Mutating a helical minibinder against a YbaB/EbfC family protein

The target, an actinomycete DNA-binding protein of the YbaB/EbfC family: MVDVMGRTPEEFEEMLNAQIAEAERKAAAMNEFVATLESARVTGFDSRREVEVEVNQEGTMTRVSIDDEALEGSTSDLEEAIMEAYSDAGKNMSRFLREQGHRQFGGGDSAMGEFVDQISSRLEQLGR

The starting binder, 63 residues long: MSDEERDRESELYEELQALPGLMEFLADALREATGSPKGPIDALRDFRDVLNDFVERLRERAR

This is the structural model for those sequences.
Amino acid sequence: MVDVMGRTPEEFEEMLNAQIAEAERKAAAMNEFVATLESARVTGFDSRREVEVEVNQEGTMTRVSIDDEALEGSTSDLEEAIMEAYSDAGKNMSRFLREQGHRQFGGGDSAMGEFVDQISSRLEQLGR
Amino acid sequence: MSDEERDRESELYEELQALPGLMEFLADALREATGSPKGPIDALRDFRDVLNDFVERLRERAR
Repeated sequence: MVDVMGRTPEEFEEMLNAQIAEAERKAAAMNEFVATLESARVTGFDSRREVEVEVNQEGTMTRVSIDDEALEGSTSDLEEAIMEAYSDAGKNMSRFLREQGHRQFGGGDSAMGEFVDQISSRLEQLGR
Repeated sequence: MSDEERDRESELYEELQALPGLMEFLADALREATGSPKGPIDALRDFRDVLNDFVERLRERAR
């Protein structure tokens, strides 16, 4: 006996199981990506590597570390170093998120690609 | 295959046909969230939750 598309019961069941598996793969990829975003922490440095800034996926500074050597210059030098480290952290996070988005969704999900591009673009502008 | 199994498979097939439309709805919601005070991350969590609920319902019907 065949269905309207000429499938045997066994072929219909195989197709059904494949569609369920596809839905499960979509859910698993989304779960992993959300977990990655929520836990992501990335650091950046100024050119002298005297200031370190850590950011999360939203671009929030979650940690700042300043070596004593950074205090040997002017306050303007320190301010610039902090902004450089923040900008570097943003670029590093952008790169990380683009890599993770590509790994989870490849070239097949344009909505997720747009989402990753928008977040990454904002992160690339940090400290500017 | 029993009549009950055939009915279950038919219901599961019908629910699976909703997946493309659900994905389109969630994609539209994500696009709209980019300017929201709630923010894109909250929309992404909602997307995840809706998709997980859908998959859980599929598993329940497949039992």

The site is mostly helical, covering the target's Phe12 to Glu38 and Met112 to Arg122. It mixes nonpolar side chains, including Leu16, Met30 and Phe115, with acidic ones such as Glu13, Glu38 and Glu114. The binder meets it with two helices joined by a loop. Nothing here has been tested at the bench: all structures and effects on binding are model predictions. Each step mutates the parent, the best design so far, and is compared with it.

Step 1 is Val55Leu, in helix 2, and it is predicted to impair binding. Either side chain rests on target Ala23 and Glu24, but binder Leu12, Arg48 and Leu51 each lose a contact. The longer leucine may shift the helices without finding a new partner. The starting design remains the parent.

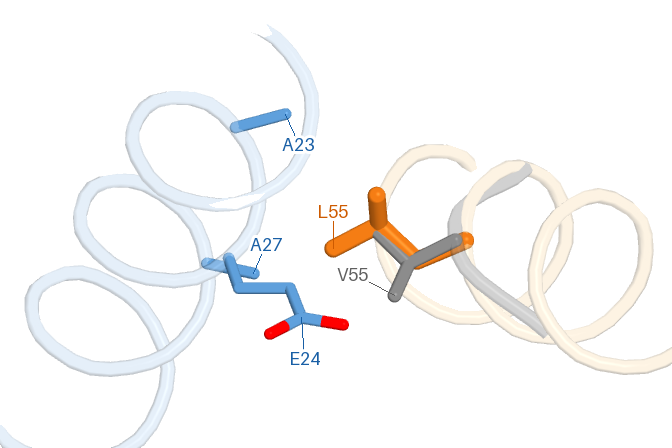
Val55Leu beside target Ala23, Glu24 and Ala27, with the old side chain gray, the new one orange and target residues blue. In every panel, a dashed line is a polar contact in that particular model; the description keeps to bonds found in a majority of the models.

Step 2 combines Glu9Asn in helix 1 with Ile41Met in helix 2, and the pair is superior by the score. Binder Glu9 sits near the like-charged target Glu13. Neutral asparagine hydrogen-bonds to that glutamate instead, keeps the packing on target Leu16 and adds Phe12. Methionine settles on target Leu37, which isoleucine only grazes. Relieved repulsion and better packing could each contribute. Both mutations enter the parent.

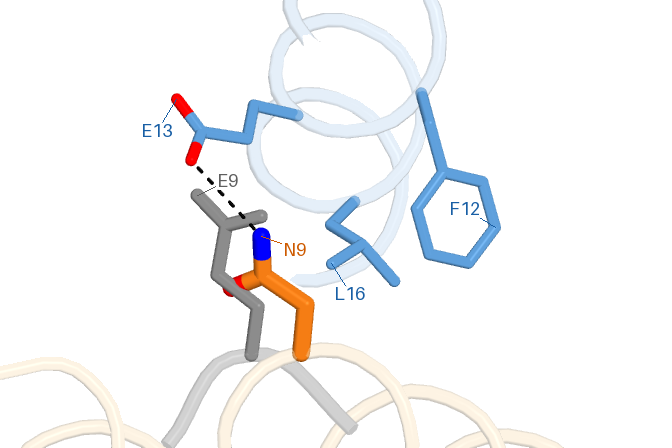
Glu9Asn with target Phe12, Glu13 and Leu16.

Step 3, Leu16Tyr in helix 1, is predicted to bind more weakly. The binder's leucine lies against target Gln19 and Ile20, while tyrosine keeps only Gln19. A rigid ring with a polar tip probably fits less well against the isoleucine. Leucine stays.

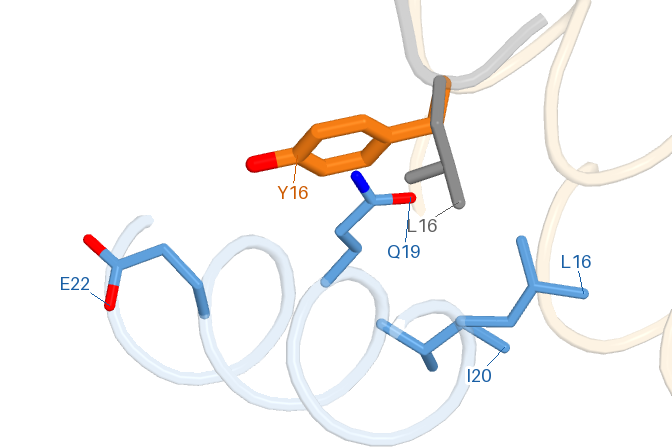
Leu16Tyr with target Leu16, Gln19, Ile20 and Glu22.

Step 4 makes Tyr13Ile, also in helix 1, and is inferior by the score. Tyrosine spans target Phe12, Met15 and Leu16, but isoleucine reaches only Phe12, and binder Leu19 comes off target Ala23. This nonpolar patch seems to need the breadth of a ring, so the parent keeps tyrosine.

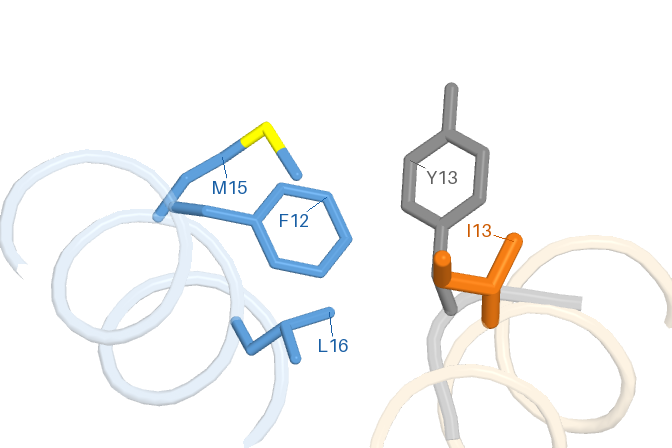
Tyr13Ile with target Phe12, Met15 and Leu16.

Step 5 repeats Val55Leu on the current parent, with essentially no change in predicted binding. The position again touches target Ala23 and Glu24. Binder Leu58 replaces binder Leu16 against target Ile20, and binder Leu51 loses target Lys26. The extra carbon brings no benefit in either background, and valine is retained.

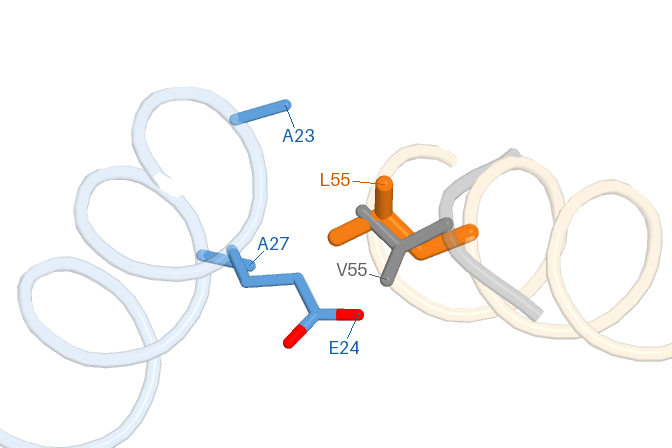
Val55Leu on the current parent, with target Ala23, Glu24 and Ala27.

Step 6 is Pro40Leu, near the start of helix 2, and it is predicted to improve binding. Proline contacts target Phe115, whereas leucine packs against Gln118 and Ile119. In the binder's loop, Thr34 leaves target Gln118 and Gly35 gains a backbone hydrogen bond to target Arg122, while binder Pro37 meets target Glu58. Leucine's reach and its less constrained backbone plausibly let this corner seat better. The mutation is carried forward.

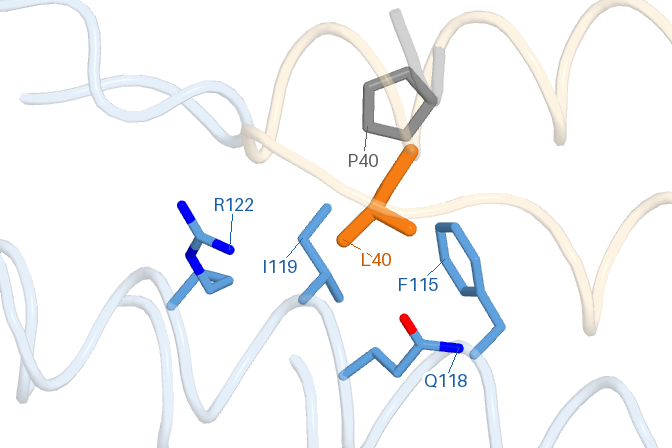
Pro40Leu with target Phe115, Gln118, Ile119 and Arg122.

Step 7, Lys38Ala in helix 2, leaves the score about level. Lysine lies against target Glu58 without forming a salt bridge, and alanine keeps that contact. The charge and long side chain appear dispensable. The parent is unchanged.

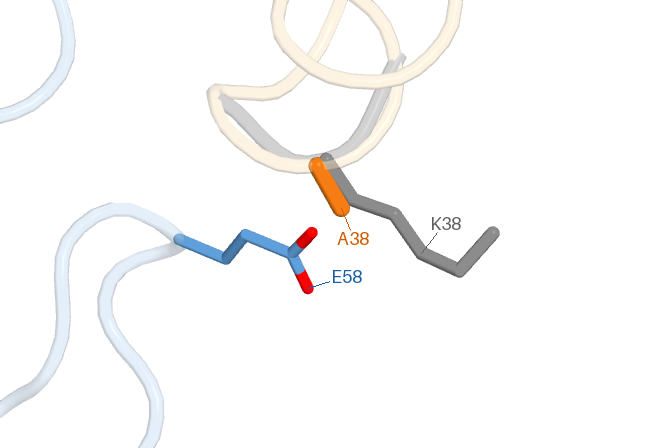
Lys38Ala with target Glu58.

In step 8, Pro37Tyr at the start of helix 2 is predicted to impair binding. Proline nestles among target Glu58, Ile119, Arg122 and Leu123. Tyrosine gives up Ile119 and Arg122, reaches target Gly59 and Leu126, and hydrogen-bonds to Ser94 and the Gly90 backbone. Meanwhile, binder Arg31 loses its salt bridge to target Glu114. Accommodating the ring may cost more in existing contacts than the new bonds repay. Proline stays.

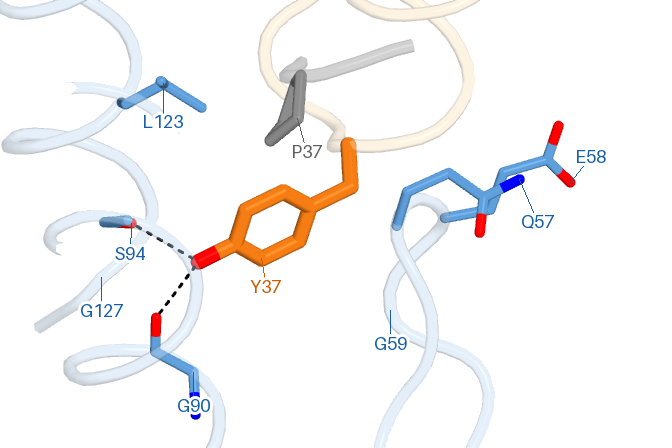
Pro37Tyr with target Gln57, Glu58, Gly59, Gly90, Ser94, Leu123 and Gly127.

Step 9 introduces Gln17Leu in helix 1, and predicted binding hardly moves. In this parent the glutamine only brushes target Gln19, and leucine finds no lasting partner. A nonpolar side chain seems to have nothing to bury against here, and it is not adopted.

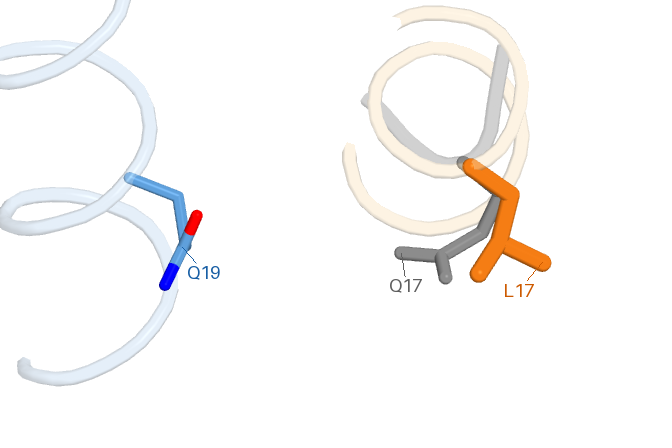
Gln17Leu with target Gln19.

Step 10 pairs Leu30Gly in helix 1 with Arg45Ser in helix 2, and the variant is predicted to bind more weakly. Glycine gives up leucine's packing on target Phe115, and it generally destabilizes helices. Serine cannot replace arginine's salt bridges to target Glu38 and Glu58. Binder Leu26 moves onto Phe115, apparently without making up the difference. Either mutation could be responsible, and both are dropped.

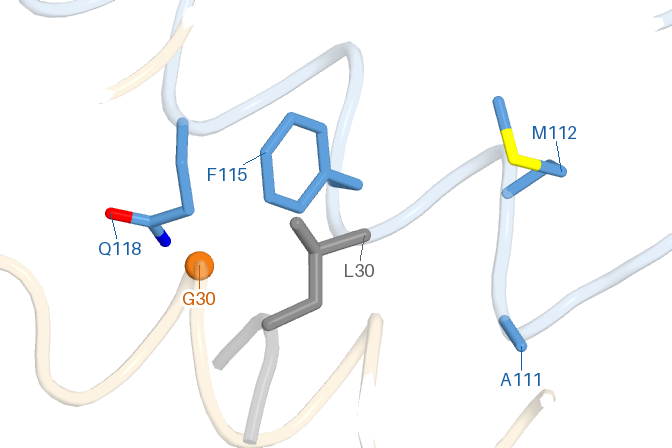
Leu30Gly with target Ala111, Met112, Phe115 and Gln118.

Step 11, Leu16Trp with Leu44Lys, is far inferior by the score. The variant has no reliably predicted placement, so only the parent's contacts can guide an explanation. Binder Leu44, in helix 2, sits among target Met30, Phe33, Val34, Met112 and Phe115, where burying a charge should be costly. Tryptophan also puts a large ring where tyrosine fared poorly. The blame cannot be divided, and both leucines remain.

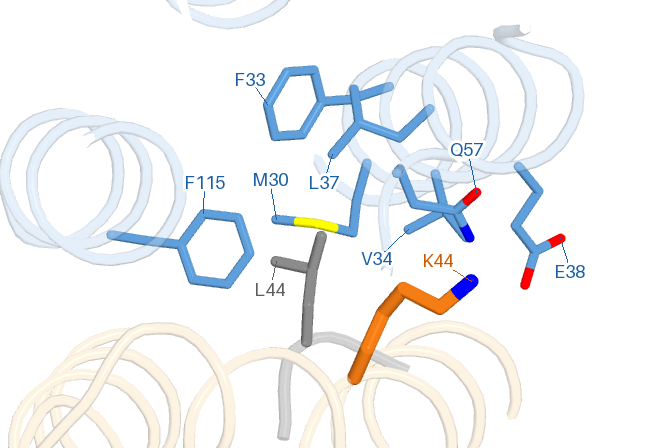
Leu44Lys, with the variant laid onto the parent's pose, among target Met30, Phe33, Val34, Leu37, Glu38, Gln57 and Phe115.

Step 12 brings Phe47Tyr and Leu58Ile, both in helix 2, and is predicted to bind more tightly. Tyrosine keeps phenylalanine's contact with target Met30 and adds Met112, and methionines generally pack well against aromatic rings. Leu58 only skims target Ala23, whereas isoleucine packs on target Ile20, which binder Leu12 releases. Binder Gln17 and Arg31 gain hydrogen bonds to target Gln19 and Ser110, respectively. Neither mutation is tested alone, and they join the parent together.

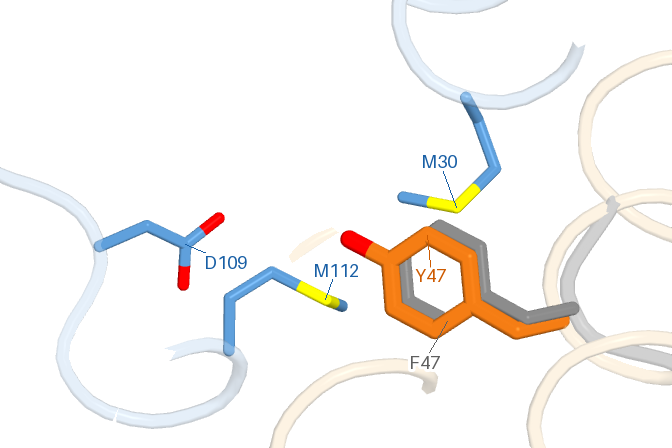
Phe47Tyr with target Met30, Asp109 and Met112.

In step 13, Leu30Lys with Leu51Phe is predicted to impair binding severely. Binder Leu30 covers target Met112 and Phe115, but lysine holds no contact, as might be expected of a charge facing nonpolar surface. In helix 2, phenylalanine keeps Leu51's partners, target Lys26 and Ala27, and adds Ala23 and Met30. However, binder Leu16 and Leu19 lose packing, so the ring may be wedging helix 1 away. Either effect could explain the loss, and the parent stands.

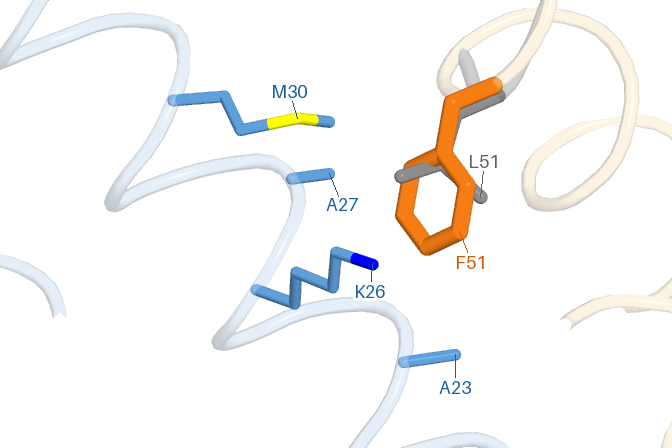
Leu51Phe with target Ala23, Lys26, Ala27 and Met30.

Step 14 changes helix 1 with Leu12Val and Leu19Phe, and scores about the same as the parent. Valine retains target Leu16 and adds Ile20, while phenylalanine retains target Ala23 and adds Lys26. In exchange, binder Met23 loses Lys26, and binder Leu16 and Gln17 leave target Gln19. The gains and losses appear to cancel, and neither mutation is kept.

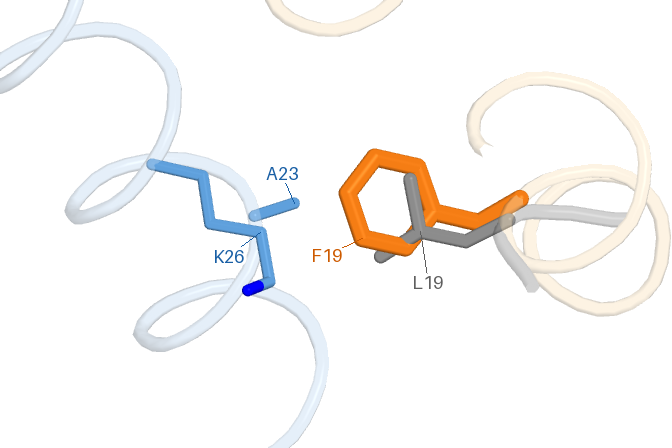
Leu19Phe with target Ala23 and Lys26.

Step 15 is Met1Pro, which makes no appreciable difference to predicted binding. Methionine is only in glancing contact with target Pro9 and Glu13, and proline packs on Pro9. A contact at a probably mobile chain end seems worth little. Methionine stays.

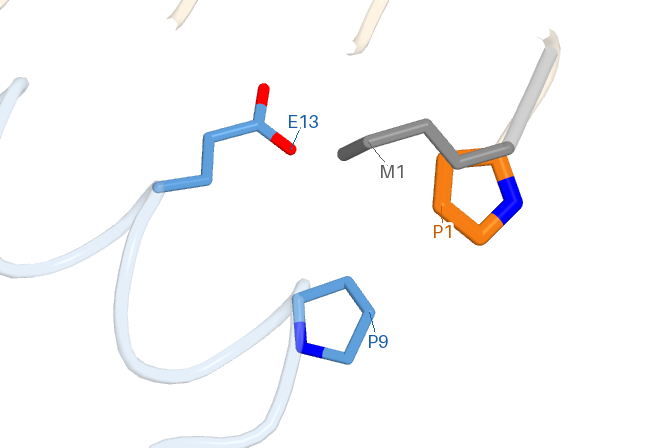
Met1Pro with target Pro9 and Glu13.

With Arg45Lys in step 16, the score is again nearly unchanged. Arginine bridges target Glu38 and Glu58. Lysine keeps the Glu38 salt bridge and packs on target Val34, suggesting that either positive side chain suits this acidic spot. The parent keeps arginine.

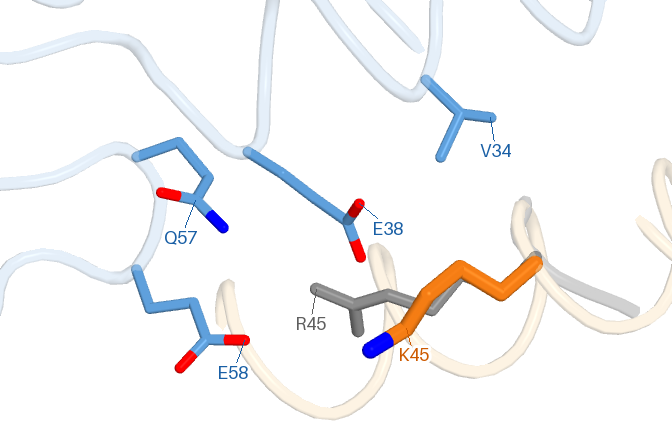
Arg45Lys with target Val34, Glu38, Gln57 and Glu58.

Step 17 alters the loop with Ala33Ser and Thr34Asp, and is predicted to bind about as tightly as the parent. Position 33 loses its backbone hydrogen bond to target Gln118. Threonine only grazes Gln118, and aspartate approaches target Arg122 without forming a salt bridge. New packing by binder Met23 and Leu26 on target Ala111 may offset the losses. Neither mutation is carried forward.

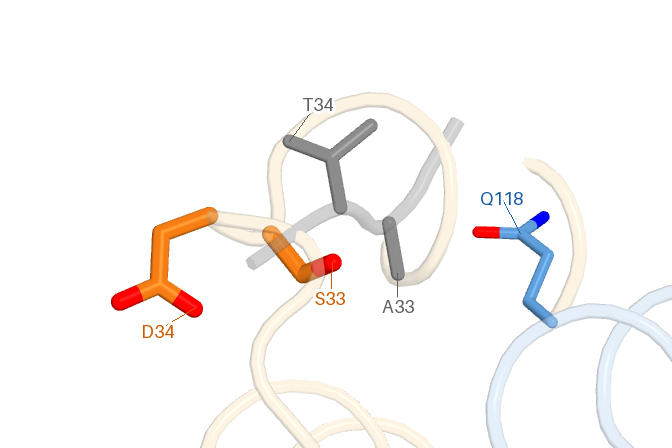
Ala33Ser and Thr34Asp with target Gln118.

Step 18 combines Leu12Thr with Lys38Ala and is neither superior nor inferior by the score. Threonine preserves leucine's contact with target Leu16, and alanine again keeps target Glu58. Binder Asp42 is no longer close to that like-charged glutamate, but binder Met23 loses target Lys26. Both mutated positions seem tolerant of smaller side chains, and the parent is retained.

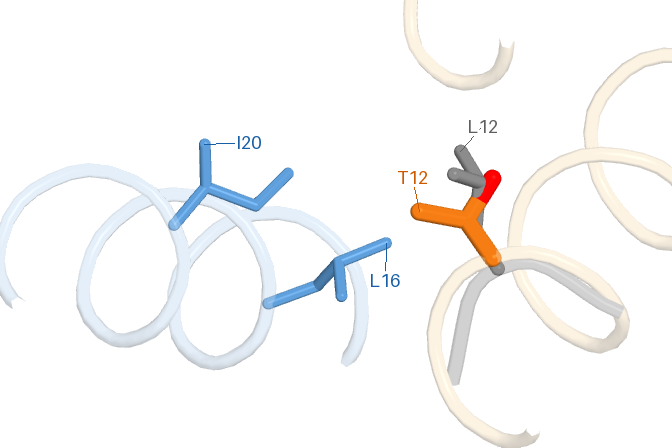
Leu12Thr with target Leu16 and Ile20.

The best design is the parent from step 12, carrying Glu9Asn, Pro40Leu, Ile41Met, Phe47Tyr and Leu58Ile. It is far superior to the start by the score, and its interface is predicted with confidence.

Its sequence is: MSDEERDRNSELYEELQALPGLMEFLADALREATGSPKGLMDALRDYRDVLNDFVERIRERAR

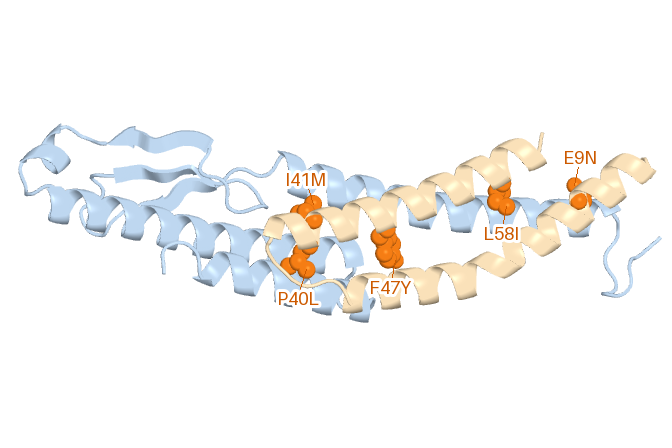
The final complex, with the target pale blue, the binder pale orange and side chains that differ from the start as orange spheres.

Against this target, the predictions favor a nonpolar center, with binder Leu44, Leu30 and Tyr47 covering the surface around target Met30, Met112 and Phe115. Beside it, they favor a compact Pro37 and a leucine at position 40 against target Ile119, with Met41 reaching target Leu37. Along the target's Phe12 to Ala27 stretch, the preferred binder has a broad aromatic at 13, aliphatic side chains at 16, 51, 55 and 58, and a neutral polar residue at 9. Support for positions 9, 30, 41, 44, 47, 51 and 58 comes from paired mutations, so their individual weights are uncertain.

At the rim, the favored designs match the target's acids with positive charge: Arg31 to Glu114, Arg59 to Glu24, and arginine or lysine at 45 to Glu38. Binder positions 1, 12, 17, 19, 33, 34 and 38 tolerate the changes tried, with no predicted gain. The predictions argue against large rings at 16 and 37 or a smaller side chain at 13. Less directly, they disfavor lysine at 30 or 44, glycine at 30, serine at 45, phenylalanine at 51 and an acid facing target Glu13. New contacts appear to help only when the surrounding interface stays seated.